# Fitting a nanobody to a bacterial glutaredoxin

The target is a glutaredoxin from Alphaproteobacteria, possibly one domain of a longer protein. Glutaredoxins are small redox proteins that use cysteines to exchange disulfide bonds.

Target sequence: MKKILIYSSEICPYCIAAKKLFKQYNLKFEEKNIDNNLDLKNEMIKLASGRQTVPQIFFDDLHIGGYDDLCRFSEDVNLKDFIYEK

Starting nanobody: QVQLVESGGGLVQAGGSLRLSCAASGFTFDGGLMGWYRQAPGKQRELVAAIDYYGFLNYGDSVKGRFTISRGNAKNTVYLQMNSLSVEDTAVYYCARLRDGDAYFGLADFNNYWGQGTQVTVSS

This is the structural model for those sequences.
Amino acid sequence: MKKILIYSSEICPYCIAAKKLFKQYNLKFEEKNIDNNLDLKNEMIKLASGRQTVPQIFFDDLHIGGYDDLCRFSEDVNLKDFIYEK
Amino acid sequence: QVQLVESGGGLVQAGGSLRLSCAASGFTFDGGLMGWYRQAPGKQRELVAAIDYYGFLNYGDSVKGRFTISRGNAKNTVYLQMNSLSVEDTAVYYCARLRDGDAYFGLADFNNYWGQGTQVTVSS
């Protein structure tokens, strides 16, 4: 089972939408909220190849990107099957 | 100068409806994100509904199916139709415009724009 990590901000509607998608599929995820946390913001930017926007989504070491990228990924791939390695 | 002007709040009986309006001015129109947030006494501010001008829509779980966000004829106006109101909907409602359509700077980051808020009170 792949681990889902999302870097987020509390009021970001795209972050909320991404988390709703994971909850809809009953997928557990780890959230790192970057609000008022420069260390986490810098960590996100480094892992996301310089991207400074939220959300940033990872499946294990695979960088998916933001909410738009997640939606495009899920159009071509069944998320539950991918996370459970089917 | 960015300005956000909310209107339409007030007192309403449970089960009733209200329509909130937000007119925004003073920024370059680039398809950015607008939305409604609310804060009840003793709670943190929460998303109610958000819309961009390219097809994104998002609703808070507690209002889905009861509230509808929409755009006016001008790209700078958003509405919130609130139906089937309950006492749990009592809050100050804020219109917001997020810089560049994204909240990557968080709550404390500059250039997110907020209105002064409009009180919605639902009586039982």

The site on the target combines helical residues, including P13, Y14, I16, A17, K20, Y67 and D68, with loop residues such as S9, I11, C12, T53 and V54. Both chains are numbered sequentially, without an antibody numbering scheme.

Every effect on binding described here, like every structure, comes from computation rather than measurement. Each round makes substitutions in the binder's CDR loops, starting from the best design so far.

## Round 1: D102N

What does it do to remove a negative charge from CDR3 with D102N? The starting design has no reliable pose, so the aspartate's partners are unknown.

Predicted affinity falls, and D102 stays. The variant cannot be placed reliably either, leaving no contacts to explain the result.

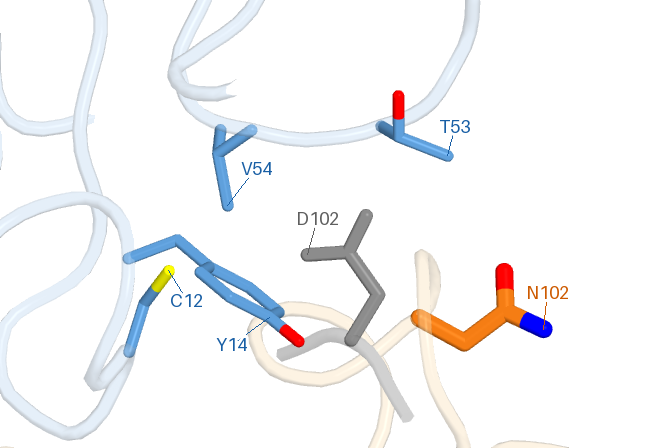
D102N, with the old side chain in gray, the new one in orange, and target C12, Y14, T53 and V54 in blue. The close-ups each come from a single predicted structure, whose polar contacts are dashed; the text counts only contacts that most of the models share.

## Round 2: L33F/G106E/L107I

How does the binder fare with an aromatic ring in CDR1, plus an acid and an isoleucine in CDR3? None of the old residues has known contacts.

It comes out behind in the prediction, and the set is dropped. With the pose still uncertain, no single substitution can be blamed.

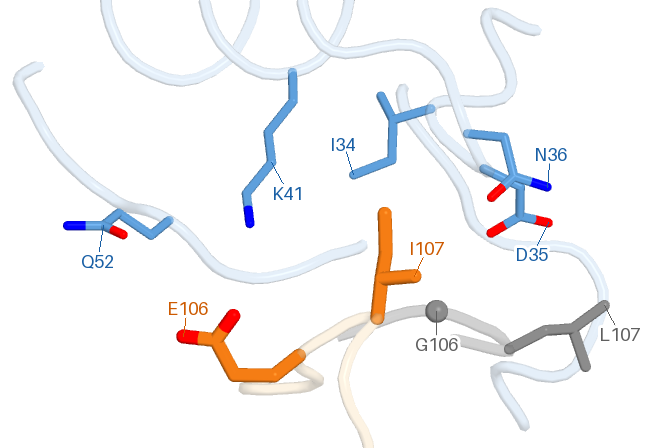
L107I and G106E near target I34, D35, K41 and Q52, with the old binder laid onto the new pose.

## Round 3: A50I/G101W

What if two small residues, A50 in CDR2 and G101 in CDR3, become large and hydrophobic? Neither can yet be assigned a target partner.

Predicted affinity falls, so the starting design remains. No dependable pose emerges to show why.

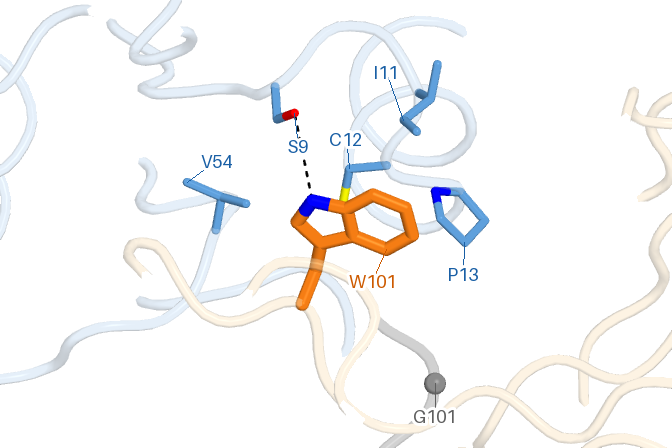
G101W near target I11, C12, P13 and V54, with the old binder laid onto the new pose.

## Round 4: F105V/G106F/L107I

What comes of reshaping three consecutive CDR3 residues whose contacts are unknown? The substitutions shrink 105, put a ring at 106 and move the branch point at 107.

Predicted affinity rises, and this becomes the best design so far. The binder now has a credible pose, although none of the new residues touches the target consistently. They may act together on the loop's shape, since replacing glycine and adding beta-branched residues both restrict a backbone.

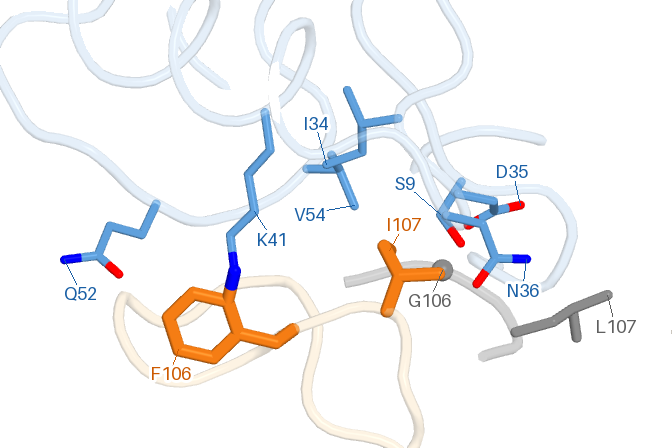
G106F and L107I near target S9, I34, Q52 and V54, with the old binder laid onto the new pose.

## Round 5: D52I/G101L

In CDR2, D52 hydrogen-bonds to target Y14, while G101 in CDR3 has no regular partner. What happens when both become aliphatic?

Predicted affinity falls sharply, and the pair is discarded. The pose becomes uncertain. Isoleucine cannot make the aspartate's hydrogen bond, but its bulk or the loss of a flexible glycine could also be responsible.

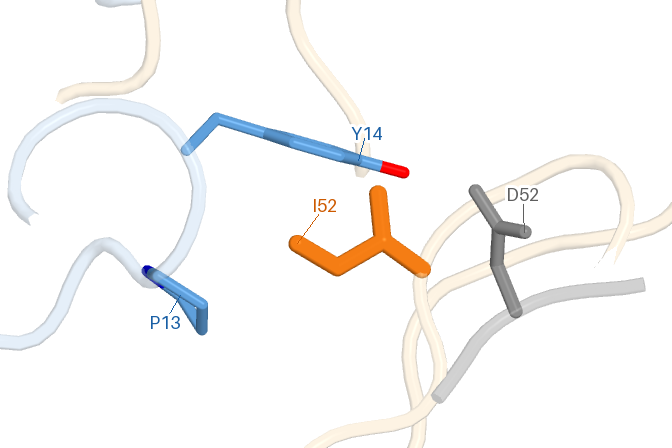
D52I beside target P13 and Y14, with the variant laid onto the earlier pose.

## Round 6: L98Q/F106Q/N112I

Within CDR3, L98 rests on target P13, F106 has no lasting contact, and N112 grazes target I11. What follows if the first two turn polar and the third hydrophobic?

Predicted affinity is about level, and nothing is adopted. The pose shifts, with I112 packing against target I11 and neither glutamine holding a contact. The gain at one spot may offset the loss at another.

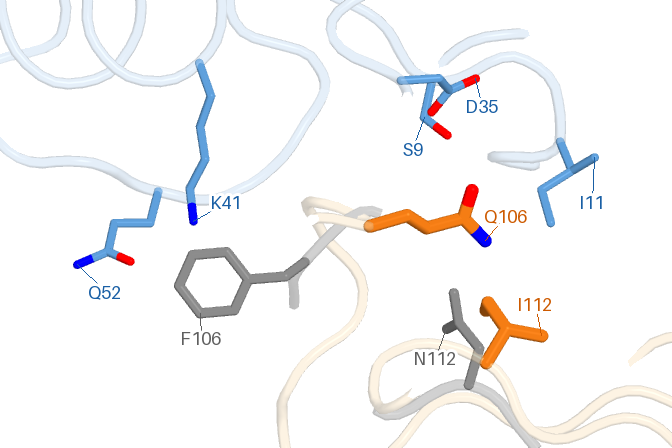
F106Q and N112I with target S9, I11, D35, K41 and Q52.

## Round 7: D52F/I107Y

How do aromatic rings serve in place of D52, the hydrogen-bond partner of target Y14, and I107, which has no stable contact?

The variant comes out far behind in the prediction and is set aside. It has no trustworthy pose. Phenylalanine may crowd target Y14, though the new tyrosine could contribute too.

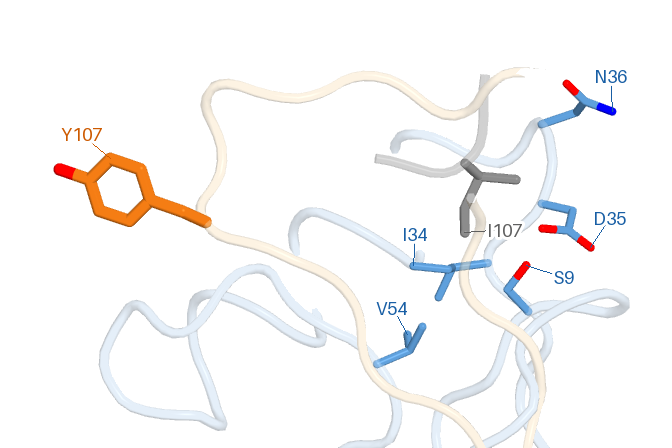
I107Y near target S9, I34 and V54, with the variant laid onto the earlier pose.

## Round 8: L33T/D100N/A103G

L33 in CDR1 lies against target P13 and Y14, whereas D100 and A103 in CDR3 have no consistent partners. What is the effect of a smaller, more polar residue at 33, a neutral one at 100 and glycine at 103?

There is a large fall in predicted affinity, and none is kept. The binder can no longer be placed with confidence. Losing leucine's cover over two target rings is a plausible cause, but it is not tested alone.

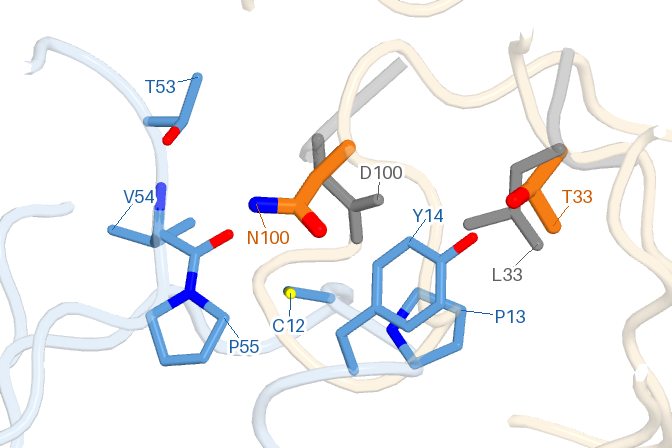
L33T and D100N near target P13, Y14 and V54, with the variant laid onto the earlier pose.

## Round 9: F56M/I107N

F56 in CDR2 sits among target P13, Y14, A17 and Y67, while I107 lacks a steady partner. How do methionine and asparagine compare?

They come out far behind in the prediction, so F56 and I107 stay. The pose is unresolved. A flexible methionine may fill this partly aromatic patch less well than a flat ring, although I107N may share the blame.

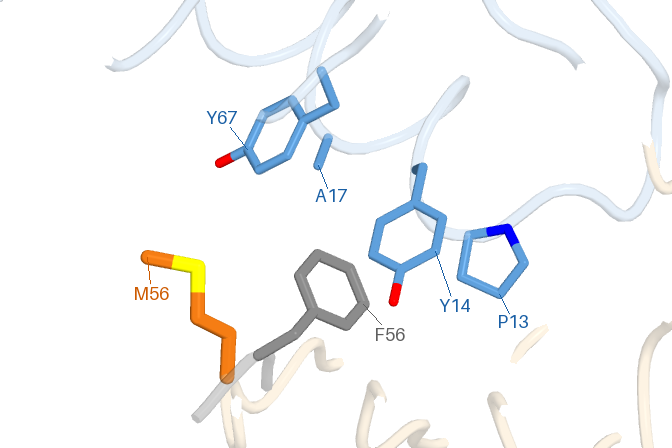
F56M among target P13, Y14, A17 and Y67, with the variant laid onto the earlier pose.

## Round 10: L33F

What does L33F do by itself, putting a ring where leucine meets target P13 and Y14?

Predicted affinity falls steeply, and leucine is retained. This substitution alone is enough to lose the reliable pose. Both residues are hydrophobic, so size and shape probably matter here, which also fits the result with threonine in round 8.

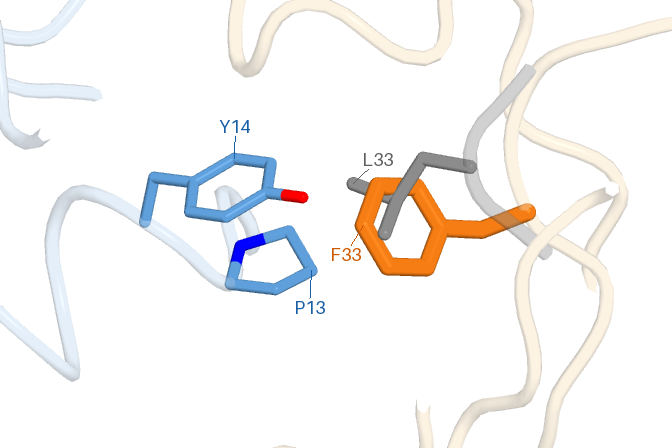
L33F beside target P13 and Y14.

## Round 11: N58T/I107L

N58 in CDR2 hydrogen-bonds to target K20 and to the backbone of target P13, while I107 has no persistent contact. What changes with threonine and leucine?

Predicted affinity hardly moves, and the best design so far stands. T58 packs against target P13, and L107 against target Q52. The asparagine's hydrogen bonds appear replaceable, perhaps because the new packing compensates.

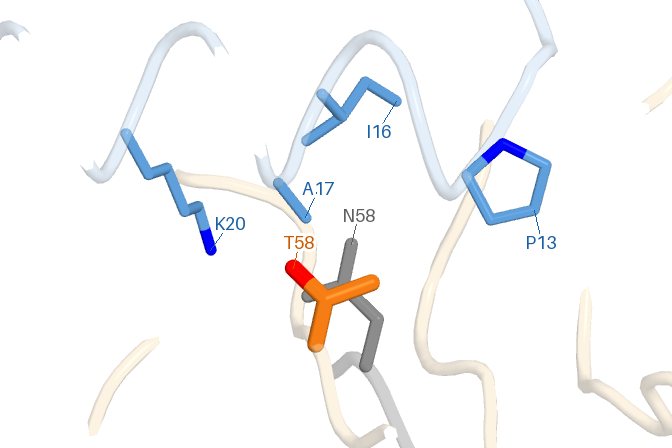
N58T with target P13, I16, A17 and K20.

## Round 12: D52E/F56L

D52 bonds to target Y14, and F56 contacts target P13, Y14, A17 and Y67. What if the first stays acidic and the second hydrophobic, but both change shape?

The pair comes out far behind in the prediction and is rejected. No convincing pose remains. Glutamate may reach too far, or leucine may cover too little of the patch.

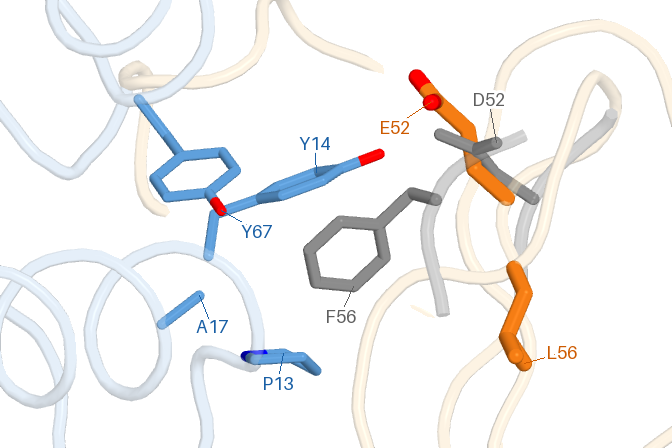
F56L and D52E near target P13, Y14, A17 and Y67, with the variant laid onto the earlier pose.

## Round 13: N58V/A103S

How does valine do in place of N58, with its hydrogen bonds to target P13 and K20, while A103, which has no regular contact, becomes serine?

Predicted affinity rises, and both substitutions carry forward. V58 packs against target P13, I16, A17 and K20, while S103 just brushes target Y14. Valine plausibly suits this largely nonpolar helix face better than asparagine or threonine, though its effect is not isolated. Binder D52 loses its hydrogen bond to target Y14, suggesting that this bond alone does not explain the earlier losses involving position 52.

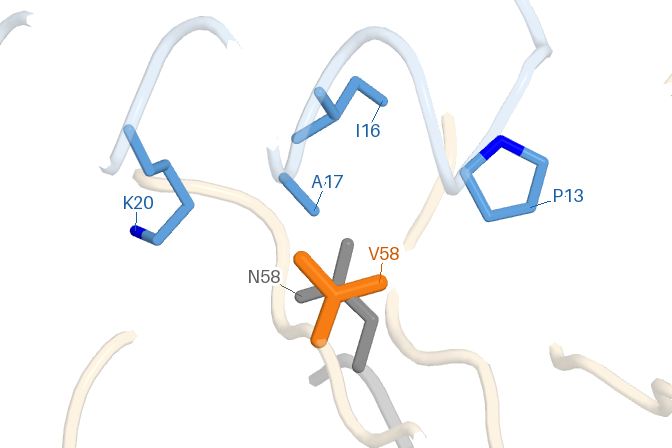
N58V with target P13, I16, A17 and K20.

## Round 14: L33D/F56T

L33 and F56 both cover target P13 and Y14, and F56 also reaches target A17 and Y67. What do small polar residues do here?

Predicted affinity falls a long way, and both are dropped. The pose is again uncertain. The likely cost is lost hydrophobic packing, perhaps compounded by burying an acid against the target's rings.

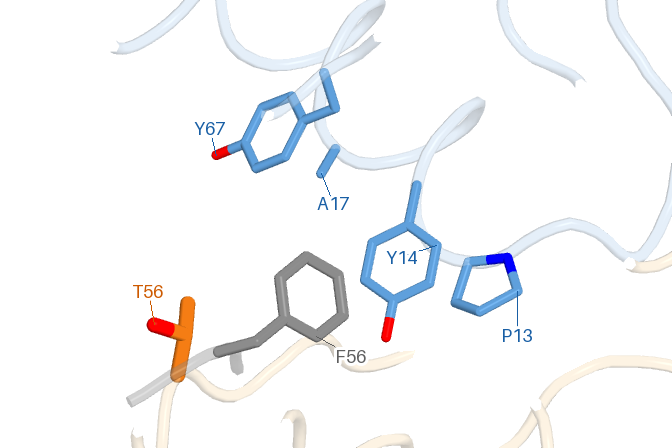
F56T with target P13, Y14, A17 and Y67.

## Round 15: D100A

D100 in CDR3 makes no sustained contact with the target. What does trimming it to alanine do?

Predicted affinity is essentially unchanged, and D100 stays. Alanine finds no partner either. Elsewhere, binder S103 gains packing against target Y67 and D68, and binder Y104 against target T53, while binder F106 leaves target V54. The loop seems to rearrange without net benefit.

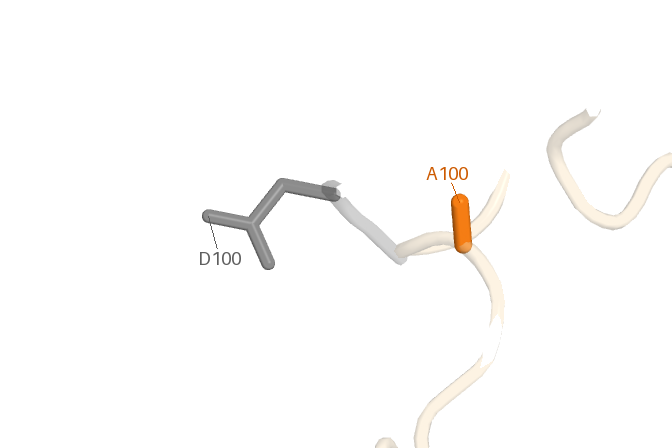
D100A, with the old binder laid onto the new pose and no target residue close enough to draw.

## Round 16: Y104G

Y104 in CDR3 leans on target Y14 and D68. What happens when its whole side chain is removed?

The variant comes out ahead in the prediction and becomes the best design so far. The pose shifts, and G104 lightly touches target Y14, T53, V54 and P55. Binder D52 and D100 both gain hydrogen bonds to target Y14, with D100 also packing against it, while binder F106 loses target V54. Glycine's small size or backbone freedom probably lets the surrounding residues settle more favorably.

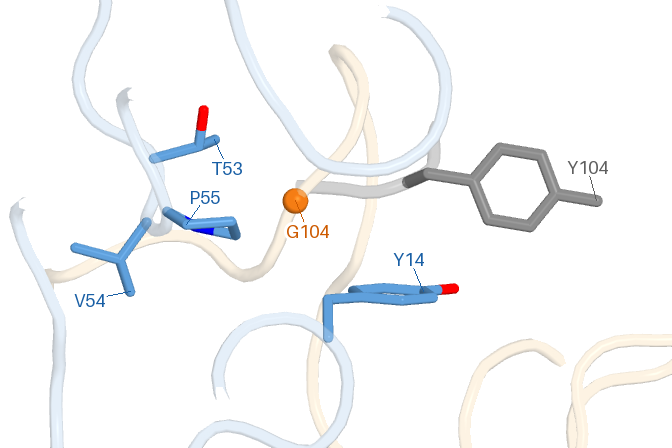
Y104G near target Y14, T53, V54 and P55, with the old binder laid onto the new pose.

## Round 17: Y53S/D100L

Y53 in CDR2 has no steady partner, while D100 now both bonds to and packs against target Y14. How do serine and leucine fare in their places?

Predicted affinity rises, and both are kept. S53 makes no lasting contact, and L100 packs against target Y14 without the hydrogen bond. Binder I107 trades target I34 for target S9, binder D102 loses a backbone hydrogen bond to target T53, and binder S103 leaves target D68. Leucine may offer the target's tyrosine ring a better nonpolar surface, but Y53S could contribute indirectly.

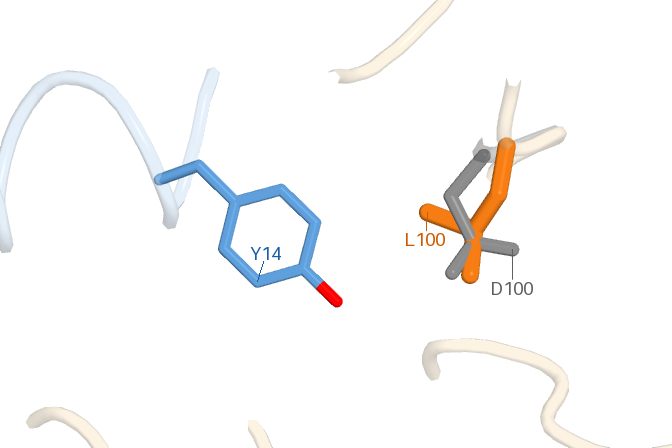
D100L beside target Y14.

## Round 18: Y54R/D102G

Y54 in CDR2 has no consistent contact, and D102 in CDR3 only skims target D68. What results from adding a positive charge at 54 and removing a negative one at 102?

The design comes out behind in the prediction, so neither is adopted. R54 forms a salt bridge with target D68, while G102 has no stable partner. Binder G104 gains backbone hydrogen bonds to target Y67 and D68, but binder S103 loses its backbone bond with target Y67. Binder V105 moves from target C12 and Y14 to target T53. The new interactions may not repay what is lost as CDR3 rearranges.

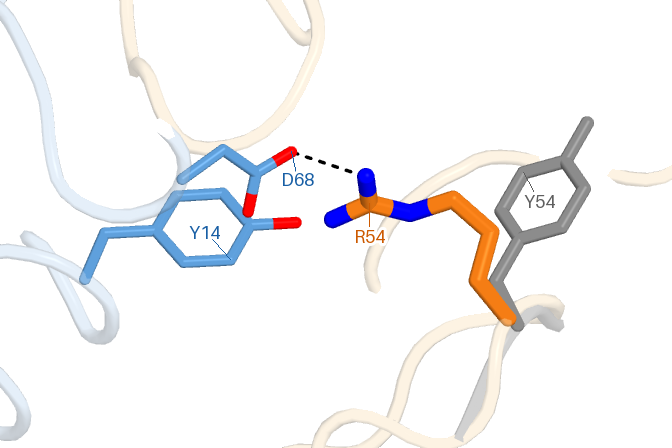
Y54R with target Y14 and D68.

## The resulting design

The best design overall comes from round 17 and carries Y53S/N58V/D100L/A103S/Y104G/F105V/G106F/L107I. Its predicted affinity is far above that of the start, and its interface is modelled with moderate confidence.

Final sequence: QVQLVESGGGLVQAGGSLRLSCAASGFTFDGGLMGWYRQAPGKQRELVAAIDSYGFLVYGDSVKGRFTISRGNAKNTVYLQMNSLSVEDTAVYYCARLRLGDSGVFIADFNNYWGQGTQVTVSS

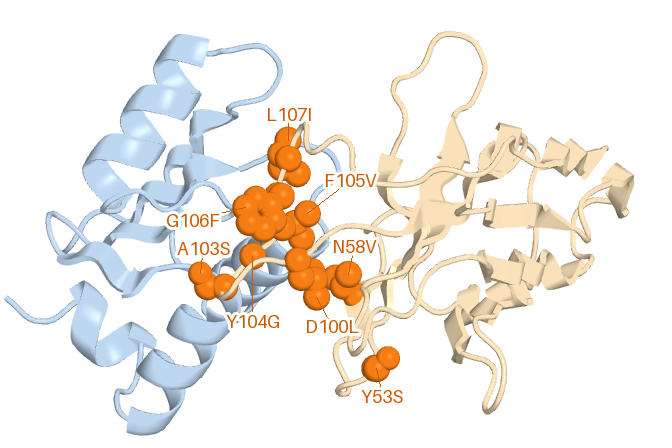
The whole final complex, with the target in pale blue, the binder in pale orange and side chains that differ from the start as orange spheres.

## What this target wants from a binder

The predictions favor a closely fitted hydrophobic surface around target P13 and Y14. The binder supplies it with leucine at 33 and phenylalanine at 56, supported by A50, L98 and L100. Binder V58 extends that surface along the target helix, and a short acid at binder position 52 hydrogen-bonds to target Y14.

In CDR3, the predictions favor glycine at 104, a gain shown by a lone substitution. Beside it, S103 and V105 make backbone hydrogen bonds with target Y67 and V54, respectively. Hydrophobic residues follow, with F106 on target T53 and I107 on target S9, I11 and V54.

Untested binder positions complete the modelled interface. Y37 and W114 meet target I11, and L47 covers target P13 and I16. The backbone of Y59 and the acid of D61 hold target K20.

The predictions argue against phenylalanine at binder position 33. Less directly, since these substitutions come in combinations, they also disfavor polar residues at 33, loss of the ring at 56, and larger or nonpolar residues at 52. They favor preserving the fit around target P13 and Y14 over adding a salt bridge at its edge.